Student: The target is a DUF4440 domain-containing protein from Pseudomonadota: MVHSYQQNKSDTISTIVEAVNVEALQDALALRRNVFIQGYLSQDFKAIETTLADNFRFVNGKAIHTRDSWHEILHNLWQSRDWQSQPLLPDRVRYHFFSLTECMITLYYKHEPTANVMQELWMQDDSVCYMRYGA

The starting design is an 85-residue minibinder: MSKKFEIVELHGELMDVIFKKRMKLKKQLAELKSKEKDSSEVKAQLEDLDSIVKQIKEYMFDPHADVTDEEIIETYKGHIKRLRQ

Where do they meet?

Tutor: Two binder helices lie across the target's strands, covering its H96, F98, M104, Y108 and L121. All structures and binding effects here are computed, not measured, and may be mistaken.

Student: Binder E9 pairs with target R92 and hydrogen-bonds to Y108, while binder V53 and I56 touch target F98. What do E9R, V53M and I56F do together?

Tutor: Predicted binding is greatly reduced, and no reliable pose emerges. Charge repulsion from target R92 or crowding at F98 could be responsible.

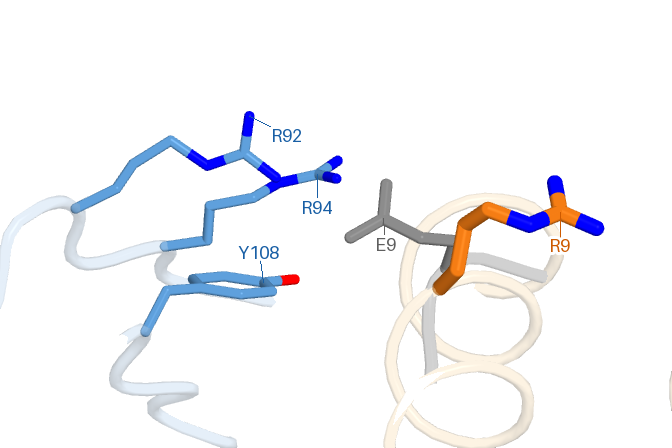
E9R near target R92, R94 and Y108, with the old side chain gray, the new one orange and target residues blue. Each close-up shows one of several predicted models, with close polar atoms joined by dashes; some don't hold up in repeat predictions, and the text doesn't count them.

Student: What about V8M? That valine rests on target Y108 and V117.

Tutor: It is expected to hurt. Methionine touches target V117 and Q119, and binder E9 loses its hydrogen bond to target Y108. The longer side chain may fit poorly here.

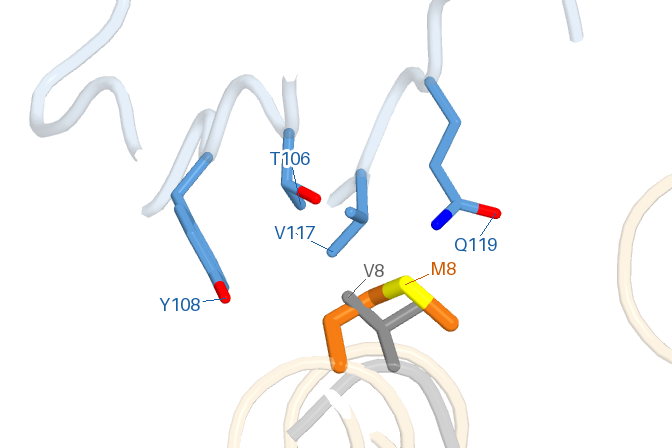
V8M beside target T106, Y108, V117 and Q119.

Student: And K27E, where lysine has no lasting contact with the target?

Tutor: Predicted binding is essentially unchanged. Glutamate finds no partner either, which probably explains the tolerance.

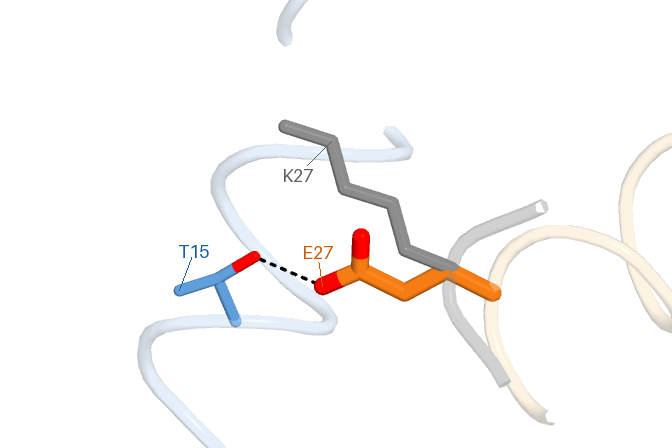
K27E with target T15.

Student: Binder D16 forms a salt bridge with target R94 and a hydrogen bond with H96. How does D16N fare?

Tutor: Predicted affinity stays about level. Asparagine only grazes target H96, so those polar links seem to add little. The starting design remains the incumbent, our best so far.

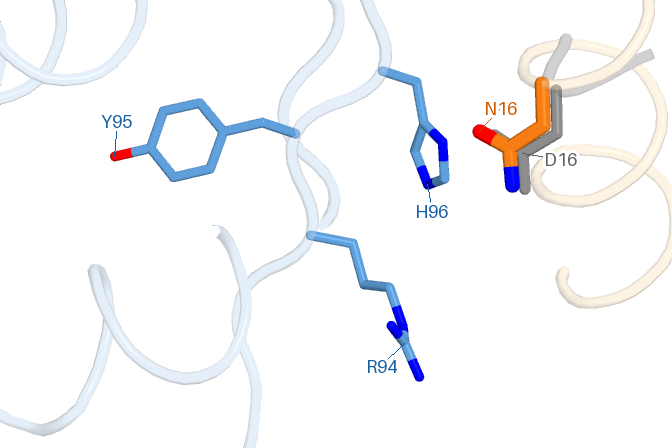
D16N near target R94, Y95 and H96.

Student: Binder F5 touches target Y108, A115 and V117; binder R22 bonds to target F98's backbone, and binder V53 leans on that same residue. What of F5V, R22L and V53S?

Tutor: This design is predicted to bind better and becomes the incumbent. V5 has no stable contact, L22 meets target S99, and S53 stays against target F98. This comparison cannot divide the credit among the mutations.

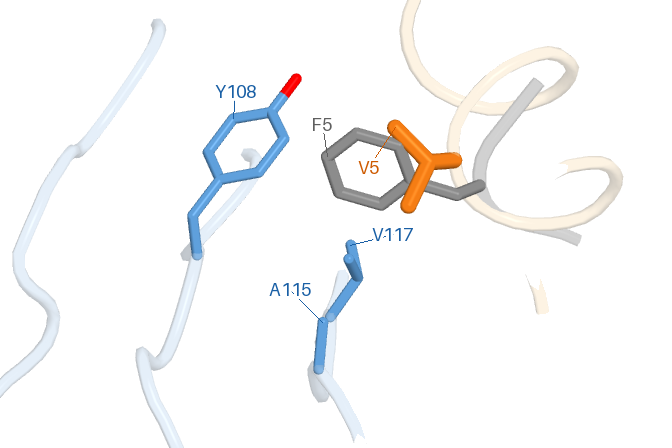
F5V with target Y108, A115 and V117.

Student: Binder K26 makes no consistent contact. What happens with K26L?

Tutor: Predicted affinity increases, and the mutation is carried forward. The pose shifts, with leucine nestling among target Y5, I13, V17 and L100, while binder I18 and F19 reach target F98. Covering that additional hydrophobic patch probably supplies the gain.

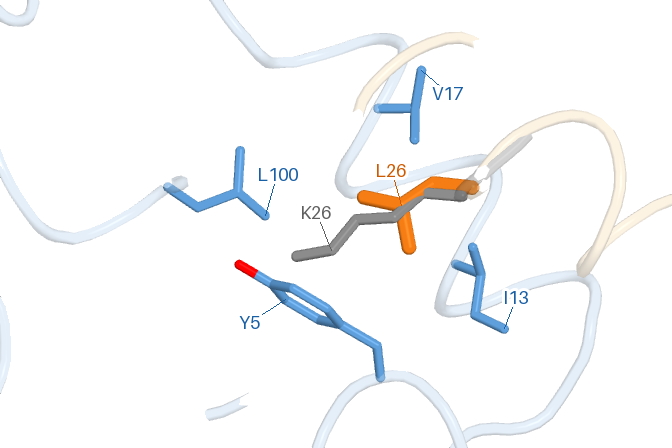
K26L among target Y5, I13, V17 and L100, with the old binder overlaid on the new pose.

Student: Binder L22 now touches target Y5 and S99. What if L22R restores the arginine?

Tutor: That is predicted to impair binding. Arginine regains the bond to target F98's backbone and touches S99, but misses Y5. A nonpolar contact appears more useful here than that hydrogen bond.

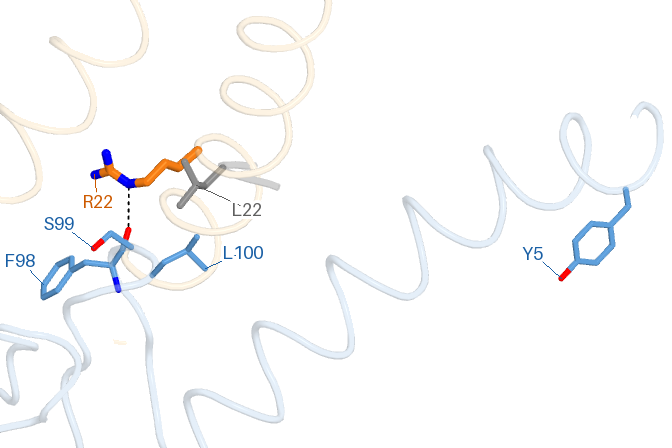
L22R beside target Y5, F98, S99 and L100.

Student: And L22Q, replacing the same leucine?

Tutor: Predicted affinity decreases sharply. Glutamine merely brushes target F98 and S99, so it plausibly offers neither leucine's packing nor arginine's partly compensating hydrogen bond.

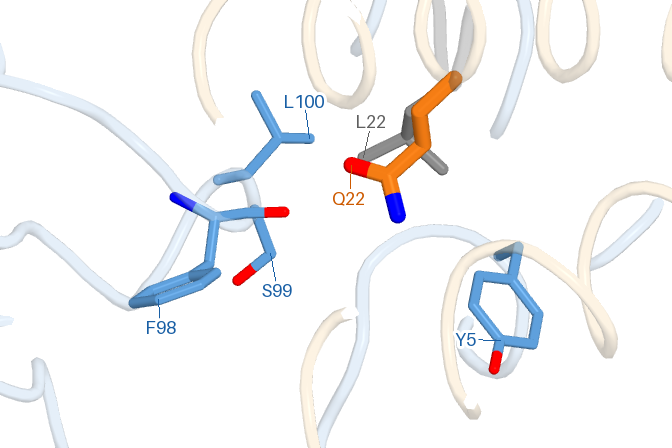
L22Q beside target Y5, F98, S99 and L100.

Student: Binder G12 and K43 make backbone hydrogen bonds to target H96 and Q6, respectively, and binder F61 sits against target M104, L121, Y133 and A135. How about G12L, K43L and F61P?

Tutor: The design is predicted to bind far worse, with no dependable pose to inspect. Leucine may not fit where glycine approaches the target, and proline removes an aromatic ring while possibly distorting the helix.

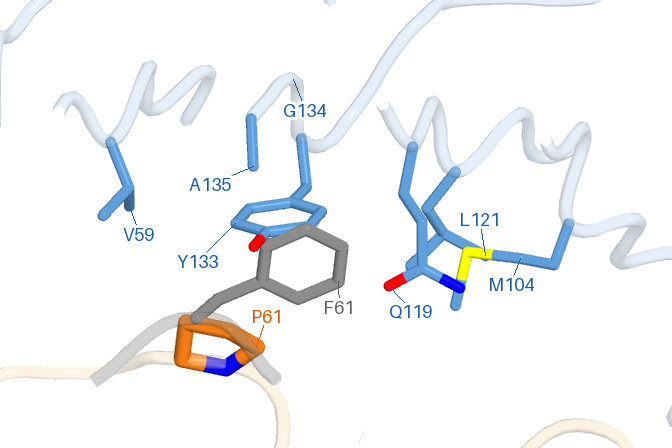
F61P with target residues including M104, L121, Y133 and A135.

Student: What about G12S, L29S and K57R? Besides that glycine's bond, binder L29 touches target I13, and binder K57 meets target F98 and L121 and pairs with E102.

Tutor: They are expected to hurt considerably. The pose moves, S12 only skims target H96 and Y108, and S29 loses target I13. R57 keeps lysine's partners, so the serines are likelier causes, though neither is isolated.

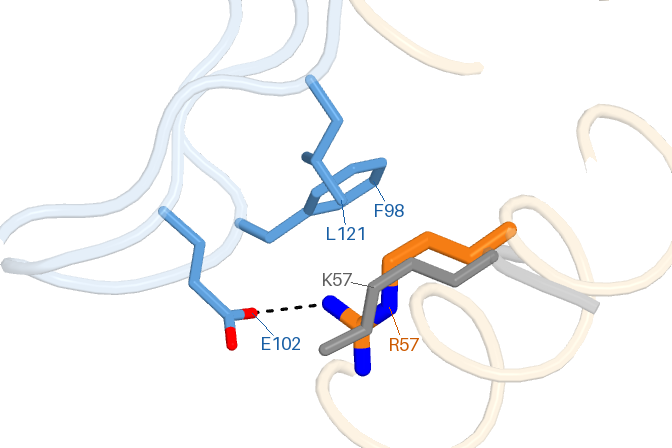
K57R near target F98, E102 and L121.

Student: Binder A30 touches target I13 and bonds through its backbone to target S10, which binder S34 grazes. With binder F61 in its hydrophobic patch, what do A30L, S34T and F61W give?

Tutor: Predicted binding is reduced. L30 meets target S14 instead, T34 has no regular partner, and W61 trades target A135 for V59. Binder K33 also loses its bonds to the target backbone. Added bulk may disturb the fit.

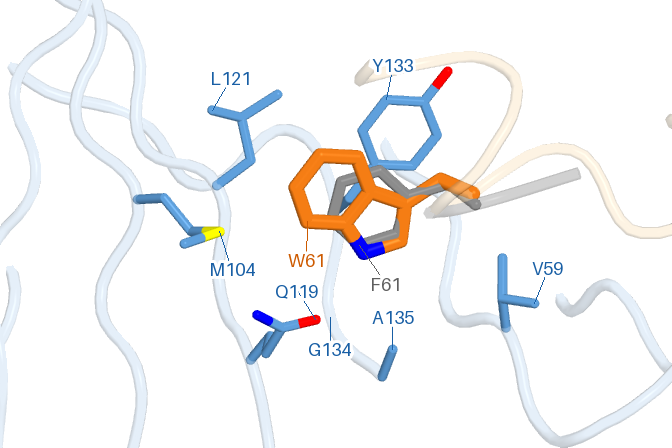
F61W with target residues including V59, M104, L121 and Y133.

Student: Binder L46 lightly contacts target V2 and Q6. What does L46M do?

Tutor: Predicted affinity decreases. Methionine makes no lasting contact, and binder L26, K27 and L29 lose target Y5, V17 and I13, respectively. The effect may be indirect, since the local contacts explain little.

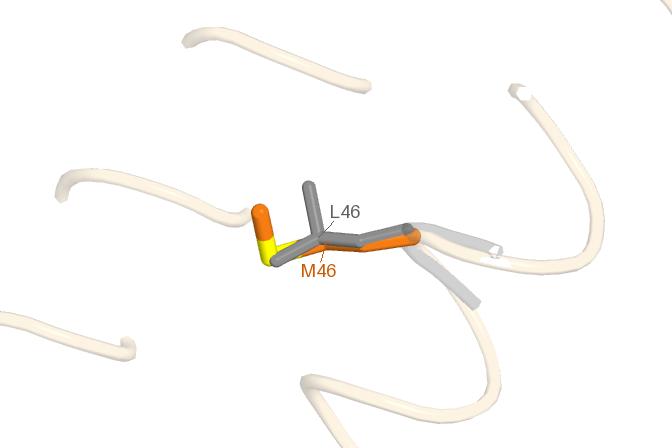
L46M with the old binder overlaid on the new pose and no target residue near enough to draw.

Student: And E31D, where glutamate has no stable target partner?

Tutor: Predicted binding is much the same. Aspartate keeps the charge and scarcely reaches target S10, suggesting a peripheral position. The incumbent stays.

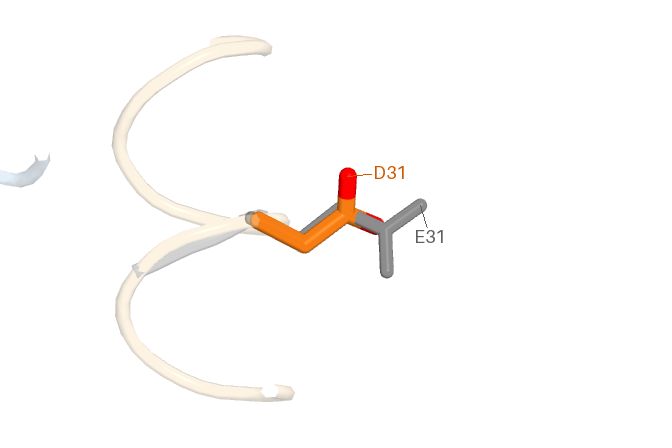
E31D, with no target residue near enough to draw.

Student: Binder K33 touches target S10 and bonds to the backbones of Q6 and N8, while binder L26 and F61 occupy their hydrophobic patches. What follows from L26K, K33E and F61M?

Tutor: The combination is predicted to bind worse. The pose shifts, K26 and E33 hold no contacts, and M61 meets target L121, R132 and Y133. Losing L26 probably contributes, given the earlier single mutation, but the others may matter too.

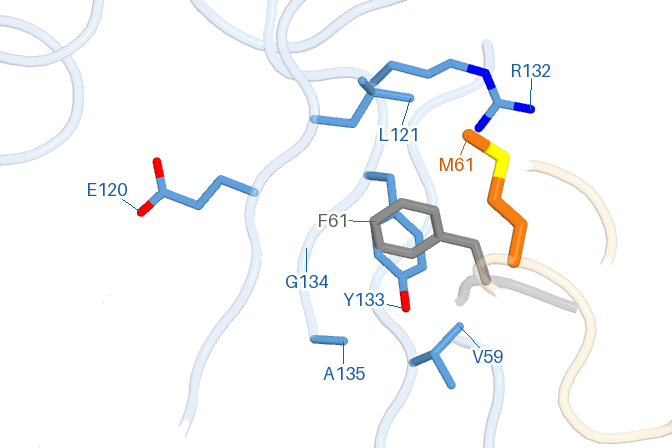
F61M with target residues including L121, R132 and Y133.

Student: Binder V5 now touches target P113, binder A30 meets target S10 and I13, and binder L46 brushes target V2 and Q6. What about V5W, A30V and L46F?

Tutor: Together they are expected to hurt. W5 spreads over target Y108, K110, A115 and V117, V30 touches target I13 and S14, and F46 finds no partner. Lost contacts with target Y5, Q6 and S10 may outweigh tryptophan's added surface.

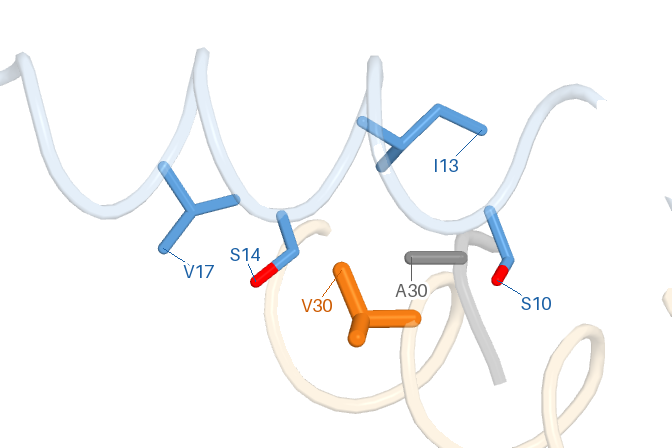
A30V beside target S10, I13, S14 and V17.

Student: Binder H11 grazes target Q119, binder M15 lies on target H96, F98 and M104, and binder S53 touches target F98. How do H11A, M15A and S53V fare?

Tutor: Predicted binding is improved, making this the incumbent. A11 meets target M104, while A15 and V53 both touch target F98. Small, helix-friendly alanines may let the binder settle closer, and valine may suit the aromatic ring better than serine, but their separate effects are unknown.

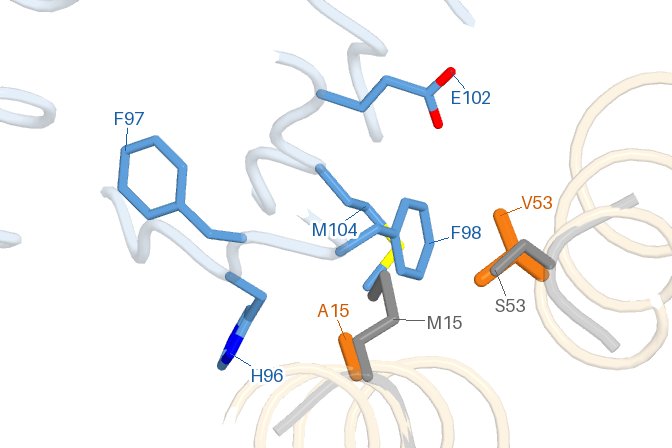
M15A and S53V near target H96, F97, F98, E102 and M104.

Student: Which design is best overall?

Tutor: That one, which is predicted to bind far better than the start. It carries F5V, H11A, M15A, R22L and K26L, with position 53 back to valine: MSKKVEIVELAGELADVIFKKLMKLLKQLAELKSKEKDSSEVKAQLEDLDSIVKQIKEYMFDPHADVTDEEIIETYKGHIKRLRQ

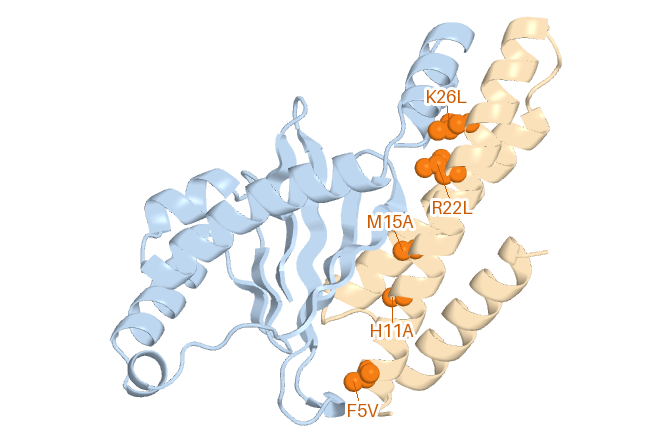
The whole final complex, with the target pale blue, the binder pale orange and side chains differing from the start as orange spheres.

Student: What does this target want from a binder?

Tutor: The predictions favor nonpolar coverage of both its strands and the neighboring helical patch around Y5, I13 and V17. The clearest evidence is for leucine at binder positions 22 and 26. Single mutations also favor binder V8 and L46 over methionine.

Combined mutations suggest, less firmly, keeping binder G12 and alanines at 11, 15 and 30 for a close fit. They also support binder V53 and I56 against target F98, binder L29 against target I13, and binder F61 against target L121 and Y133. Binder E9, K33 and K57 supply modelled polar links to target Y108, the Q6 and N8 backbones, and E102, respectively.

The predictions argue against arginine or glutamine at binder position 22 and lysine at 26, and more tentatively against added bulk at 12 or 30 and replacing F61.